Side-chain swaps in a minibinder against a HicB family antitoxin

The target was the type II toxin-antitoxin system HicB family antitoxin.

Target sequence: MEQIQTVKIQYLDPMETYAAHIQKNGDGWIGWIPEVPEVKGEEGTQEELLKTLENRLHKVLKAEWEEWCEQLEEDVKAGKLDHLIEEAVEDLRAGRCKDL

Starting binder sequence: SLEEAIKKLALIFKNEVLEILSRYSGEEADREIEKLSKRYATPIGALALVLTGSKEEMQKIIQSLLFKAIKEAKKAQ

Folding the sequences together gives this model.
Amino acid sequence: MEQIQTVKIQYLDPMETYAAHIQKNGDGWIGWIPEVPEVKGEEGTQEELLKTLENRLHKVLKAEWEEWCEQLEEDVKAGKLDHLIEEAVEDLRAGRCKDL
Amino acid sequence: SLEEAIKKLALIFKNEVLEILSRYSGEEADREIEKLSKRYATPIGALALVLTGSKEEMQKIIQSLLFKAIKEAKKAQ
């Protein structure tokens, strides 16, 4: 029967776990990751499919992480986060984070 | 110092992860921890970038501190 199975795929363990949906399709297997729709694949075995999905997921997530870091660097250089930095330092000086 | 501020934020983050783990389990806990991580990544990243001047070091600090805090919180459960 052509039931959809759900398999967990991890990226930067333990921070992010993704559900991969896989399904037997004829003599092979198809799969996708609903949370990241551009990640999909088709292979002859379940093991090959999961590896393909994992590799494609890791490429997409790495690119997104790099874009996020670039944006943060731009924001810091532009001074957009100066108040956040000043508040953290002032809280430390004032001792307001006693529960640390 | 900026280094002390970063460590303080990481400790606060860890305590909040412990609270999540006391209230949620499984995928629900993981989802809540991911949301929390995104909230803390920005201030930690901003401080780390000012401290080091390096995007690469900022990336390592964010991943190292949040990952370590989550691992320690889960081990304490």

All structures and effects on binding were computed rather than measured, and are at best reasonable estimates.

(1) Ala46Gly removed a methyl group in binder helix 2 that rested against target Leu81 and Ile85. Against the starting design, the variant lost on predicted affinity. It could not be placed reliably on the target. Glycine probably gave up a small hydrophobic contact and may also have loosened the helix.

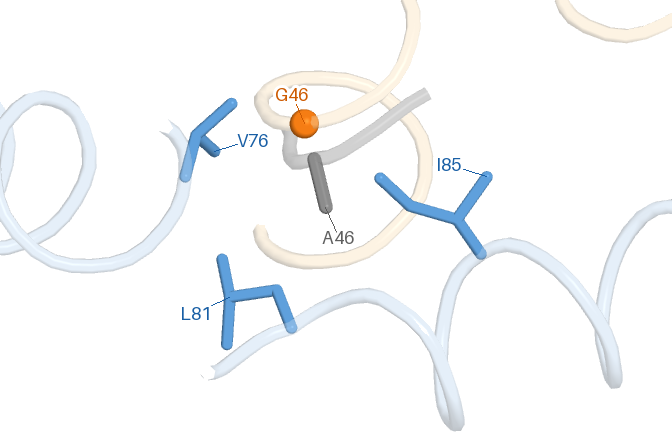
Ala46Gly, with the old side chain in gray, the new residue in orange and target Val76, Leu81 and Ile85 in blue. Throughout, dashed lines are the polar contacts of just the one model drawn; a bond that most other predictions lack is treated as absent in the text.

(2) Asn15Gly changed a residue in binder helix 1 that had no consistent contact with the target. For this swap, predicted binding was steady, and the starting design remained the running best. Glycine made no lasting contact either, suggesting that the position contributed little to the interface.

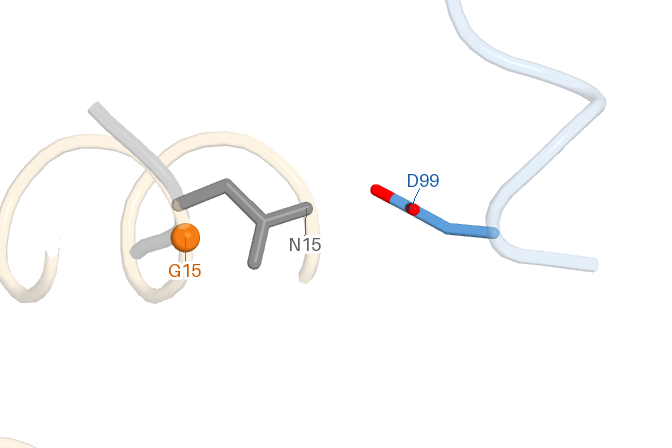
Asn15Gly, shown with target Asp99.

(3) Ile62Val shortened a side chain in binder helix 3 that lay against target Trp65 and Trp68. The swap was predicted to render the binder more potent at binding, and the variant became the running best. Valine kept only the contact with Trp65. The smaller branched group may have fitted more easily beside the bulky rings, although the contacts alone did not explain the gain.

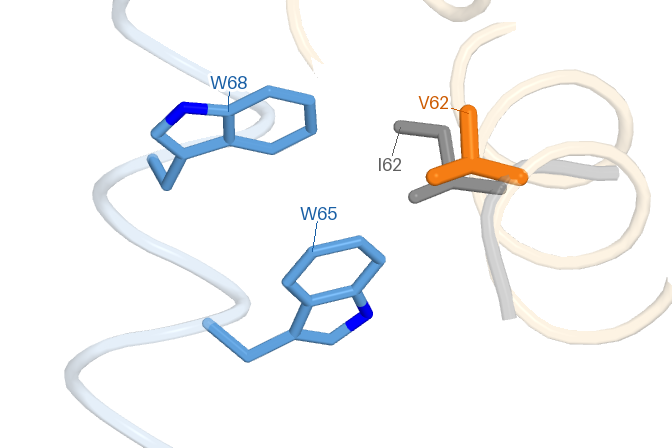
Ile62Val, shown with target Trp65 and Trp68.

(4) Gln59Val replaced a glutamine in binder helix 3 that touched target Trp65 and Cys69. In the prediction, it left the binder holding the target far less tightly. No dependable bound arrangement emerged. Valine, short and branched near the backbone, may have lacked the reach and flexibility to follow this target helix.

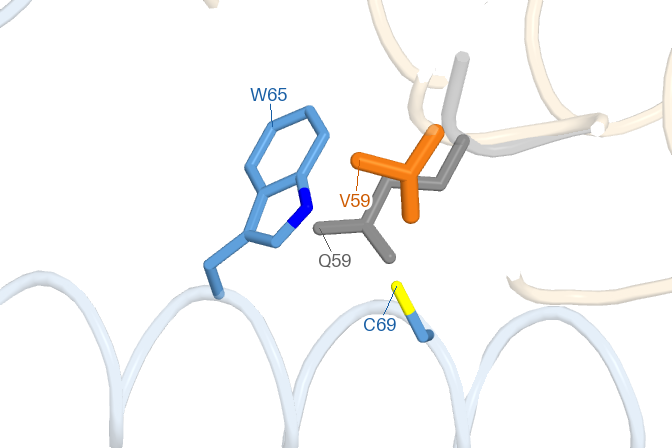
Gln59Val, shown with target Trp65 and Cys69.

(5) Lys55Val replaced a lysine in binder helix 3 that ran along target Cys69, Glu70 and Glu73. The change decreased the binder's computed affinity. Its position on the target became uncertain. A long, positive side chain presumably suited the two glutamates better than a short, nonpolar one.

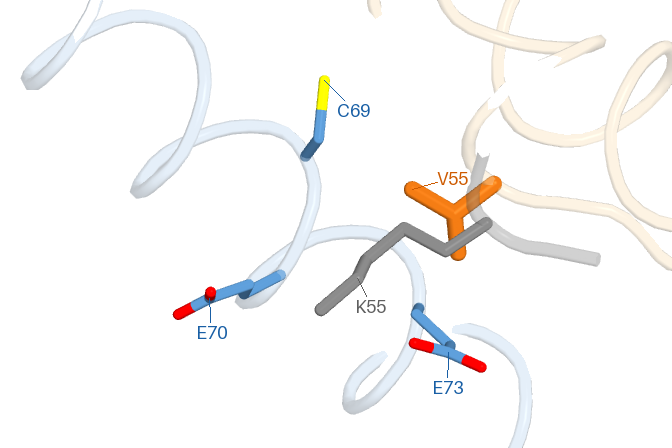
Lys55Val, shown with target Cys69, Glu70 and Glu73.

(6) Glu34Arg reversed the charge of a residue in binder helix 2 that sat near the similarly negative target Glu16. Against the running best, the variant won on predicted affinity, and the swap was carried forward with Ile62Val. Arginine hydrogen-bonded to the backbone of target Thr17, lay against Tyr18 and formed a salt bridge with Glu35. Elsewhere, binder Glu27, Arg31 and Val62 gained contacts with target Ala19, Glu35 and Trp68, respectively. The likely benefit was that repulsion gave way to attraction and hydrogen bonding at an acidic patch.

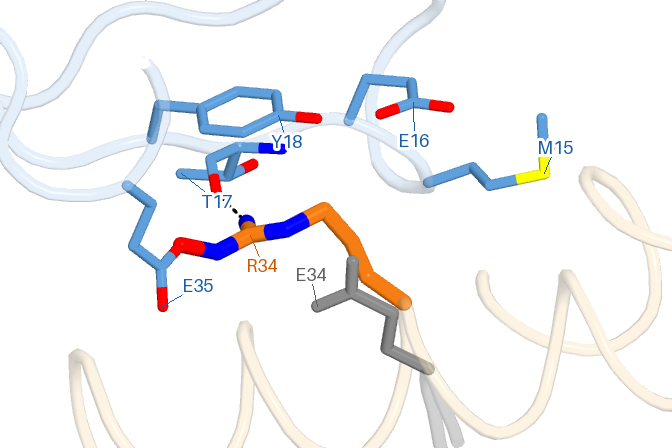
Glu34Arg, shown with target Met15, Glu16, Thr17, Tyr18 and Glu35.

(7) Arg34Leu exchanged that arginine, which engaged target Thr17, Tyr18 and Glu35, for a hydrophobic residue. Modelled binding to the target was much lower. The complex could not be modelled with confidence. A leucine side chain offers neither charge nor hydrogen bonds, so simply avoiding repulsion was apparently not enough here.

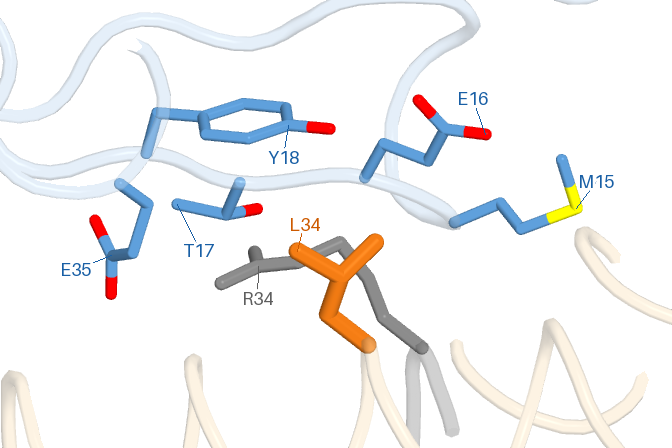
Arg34Leu, shown with target Met15, Glu16, Thr17, Tyr18 and Glu35.

(8) Arg31Leu replaced an arginine in binder helix 2 that touched target Glu35 and formed a salt bridge with it. The variant was predicted to be about as potent at binding as the running best and was not kept. Leucine still touched Glu35, while binder Arg34 gained packing against that residue and a salt bridge with target Glu16. The neighbouring arginine may thus have compensated for the lost charge.

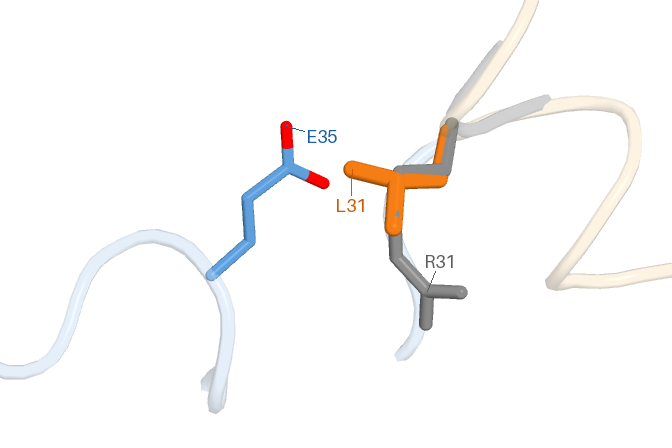
Arg31Leu, shown with target Glu35.

(9) Asp30Ala removed a carboxylate in binder helix 2 that formed a salt bridge with target Lys8 and touched Thr17. The swap probably left the binder holding the target about as tightly, according to the prediction, and was not retained. Alanine only grazed Thr17, and binder Phe67 lost contact with target Met15. The salt bridge seemed to add little, as is common when water competes for both charges.

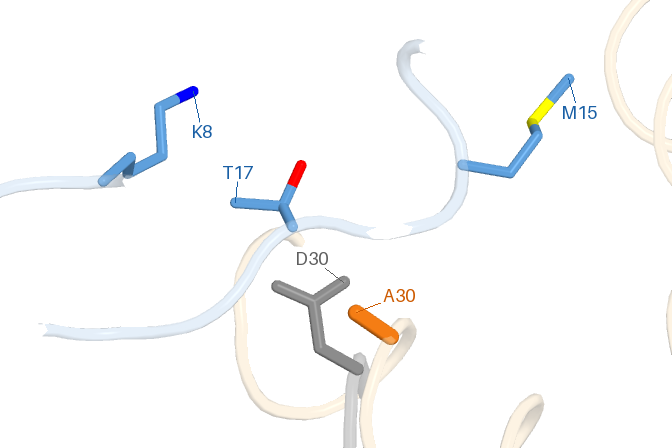
Asp30Ala, shown with target Lys8, Met15 and Thr17.

(10) Lys55Glu reversed the charge of the binder lysine, which in the running best touched target Cys69 and Glu73 and formed a salt bridge with the latter. The change sharply decreased predicted affinity. Glutamate still reached Cys69 but placed its negative charge near Glu73. Replacing attraction with repulsion plausibly accounted for the size of the loss.

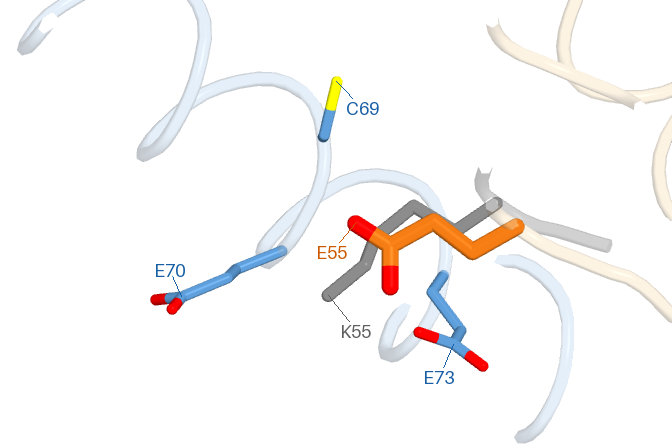
Lys55Glu, shown with target Cys69, Glu70 and Glu73.

(11) Lys55His put an imidazole ring in place of the same lysine beside target Cys69 and Glu73. Against the running best, the variant lost on computed affinity. Histidine touched Cys69 and hydrogen-bonded to Glu73, while binder Ala46, Phe67 and Ile70 lost contacts with target Leu81, Leu12 and Met15, respectively. A hydrogen bond from a mostly neutral ring appeared to be an incomplete substitute for lysine's charge.

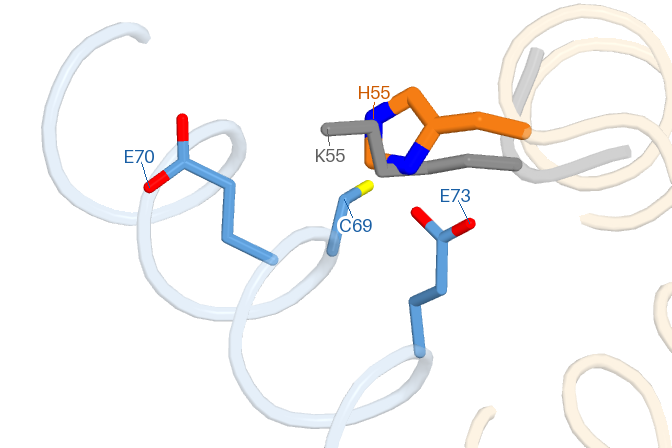
Lys55His, shown with target Cys69, Glu70 and Glu73.

(12) Leu47Tyr enlarged a residue in binder helix 2 that nestled against target Ile85 and Ala88. For this swap, predicted binding was lower. Tyrosine retained only Ile85, although binder Gln63 gained a contact with target Leu12. The flat, polar-tipped ring probably matched this aliphatic surface less well than leucine did.

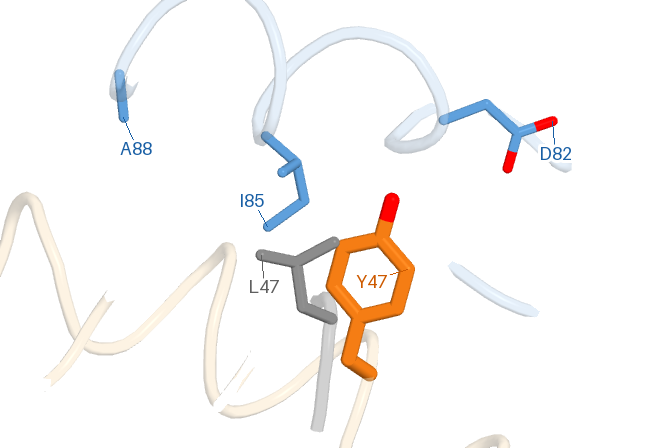
Leu47Tyr, shown with target Asp82, Ile85 and Ala88.

(13) Arg34Tyr placed an aromatic ring where the binder arginine met target Thr17, Tyr18 and Glu35. The swap was predicted to render the binder far less potent at binding. Tyrosine touched only target Glu16. Binder Glu27 shifted from target Ala19 to Lys8, and binder Arg31 and Ala46 lost packing against target Glu35 and Leu81, respectively. As with leucine, bulk apparently could not replace arginine's charge and hydrogen bonding.

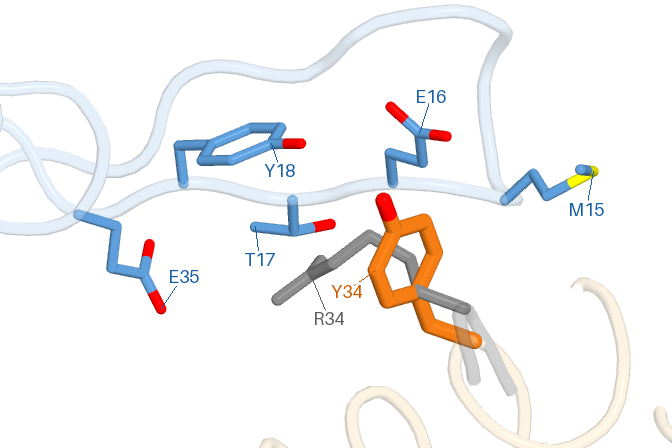
Arg34Tyr, shown with target Met15, Glu16, Thr17, Tyr18 and Glu35.

(14) Arg31Asn substituted a short amide for the binder arginine paired with target Glu35. As modelled, it left the binder attached about as tightly, and the running best was unchanged. Asparagine still touched Glu35. Binder Glu27 and Arg34 gained hydrogen bonds to target His21 and Tyr18, respectively, but Arg34 lost its salt bridge with Glu35, and binder Phe67 parted from target Leu12. These shifts may have offset one another, and the charge at position 31 again seemed dispensable.

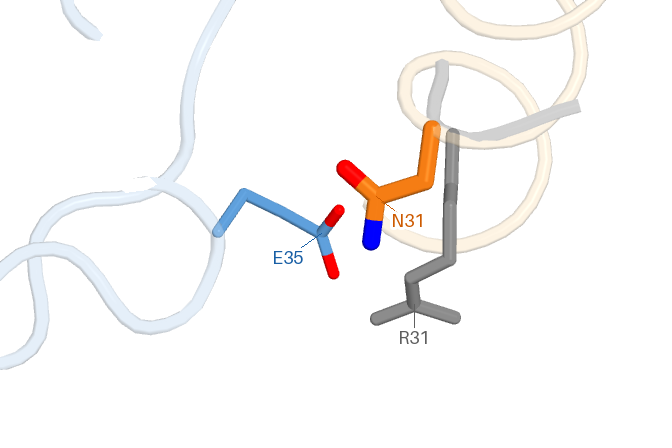
Arg31Asn, shown with target Glu35.

(15) Val50Phe enlarged a residue in binder helix 2 that only brushed target Val76 and Ile85. The change greatly decreased the binder's expected affinity. Phenylalanine pressed against Ile85 and binder Leu9 reached target Leu100, but binder Val62 lost contact with target Trp68. The ring may have been too large for the space and shifted the neighbouring helices.

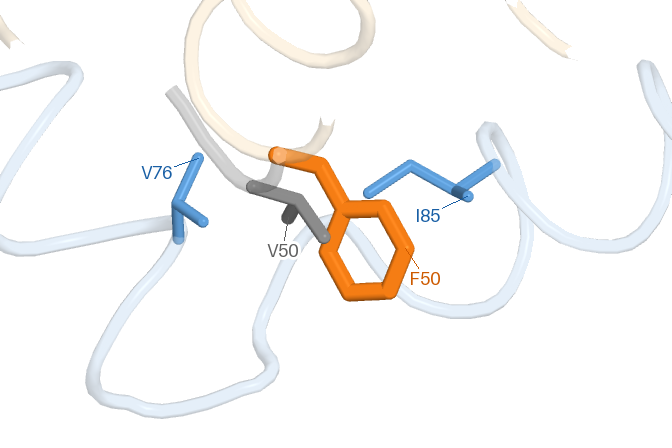
Val50Phe, shown with target Val76 and Ile85.

(16) Leu11Ser replaced a leucine in binder helix 1 that touched target Leu100. Against the running best, the variant roughly tied on predicted affinity and was not carried forward. Serine made no persistent contact, and binder Phe67 lost its contact with target Leu12. Packing by this leucine against the very end of the target chain was probably of little value.

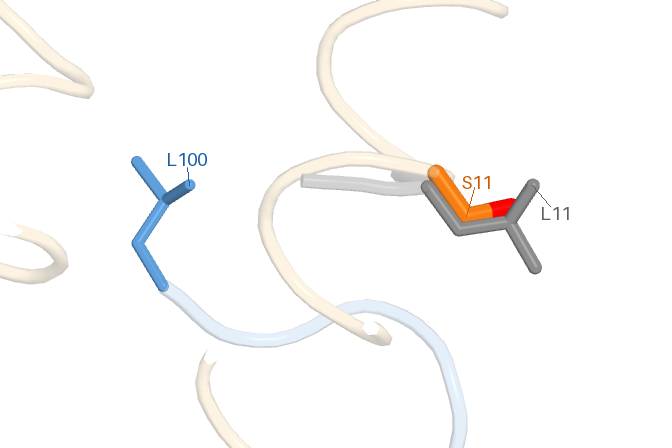
Leu11Ser, shown with target Leu100.

(17) Phe67Ser removed an aromatic ring in binder helix 3 that lay against target loop residues Leu12 and Met15. Predicted binding was much higher, and the variant became the running best. Serine hydrogen-bonded to the backbone of Leu12. Binder Arg34, Gln63 and Lys71 gained contacts with target Glu16, Leu12 and Pro14, respectively, while binder Arg31 lost packing against target Glu35. The small polar residue probably let the loop settle closer while satisfying one of its backbone groups.

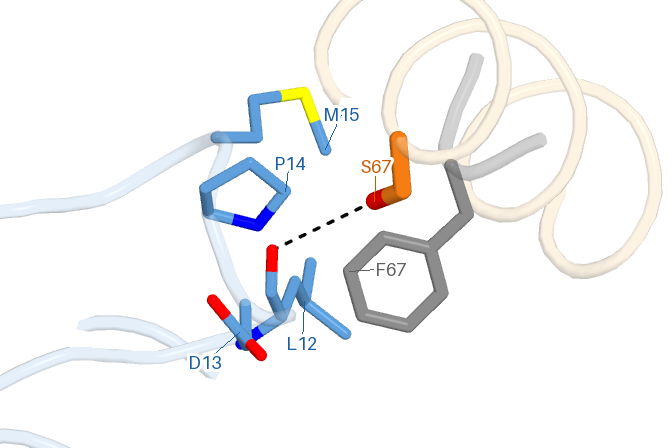
Phe67Ser, shown with target Leu12, Asp13, Pro14 and Met15.

The best design overall was Glu34Arg/Ile62Val/Phe67Ser. It was predicted to bind far better than the starting design, with a confidently modelled interface.

Final binder sequence: SLEEAIKKLALIFKNEVLEILSRYSGEEADREIRKLSKRYATPIGALALVLTGSKEEMQKIVQSLLSKAIKEAKKAQ

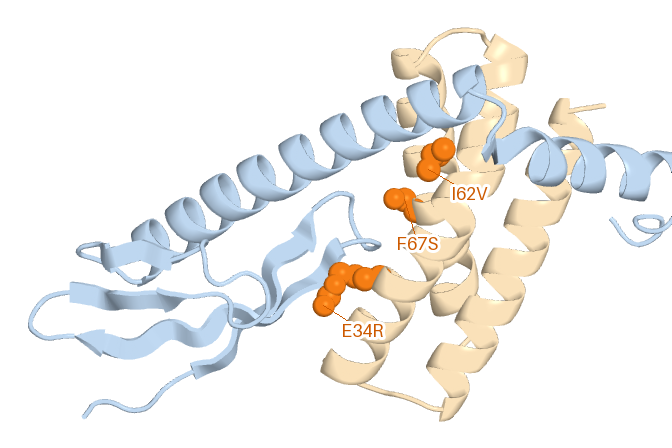
The final complex, with the target in pale blue, the binder in pale orange and the Glu34Arg/Ile62Val/Phe67Ser side chains as orange spheres.

Against the target's helices, the predictions favored closely fitting aliphatic side chains: binder Ala46 and Leu47 at target Ile85, a modest valine at position 50, and binder Val62 at target Trp65 and Trp68. Binder Ala41, Pro43, Leu49 and Met58 also lined this surface but were not varied. Glycine at 46, tyrosine at 47, phenylalanine at 50 and valine in place of Gln59 were all disfavored.

At the two acidic patches, the predictions favored long, positive side chains: binder Arg34 between target Glu16 and Glu35, and binder Lys55 beside target Glu70 and Glu73. Every neutral or acidic alternative examined there fared worse. Facing the target loop from Leu12 to Met15, they favored a small, hydrogen-bonding serine at binder position 67 over a bulky ring. Binder positions 11, 15, 30 and 31 tolerated the swaps examined, even where a salt bridge was lost.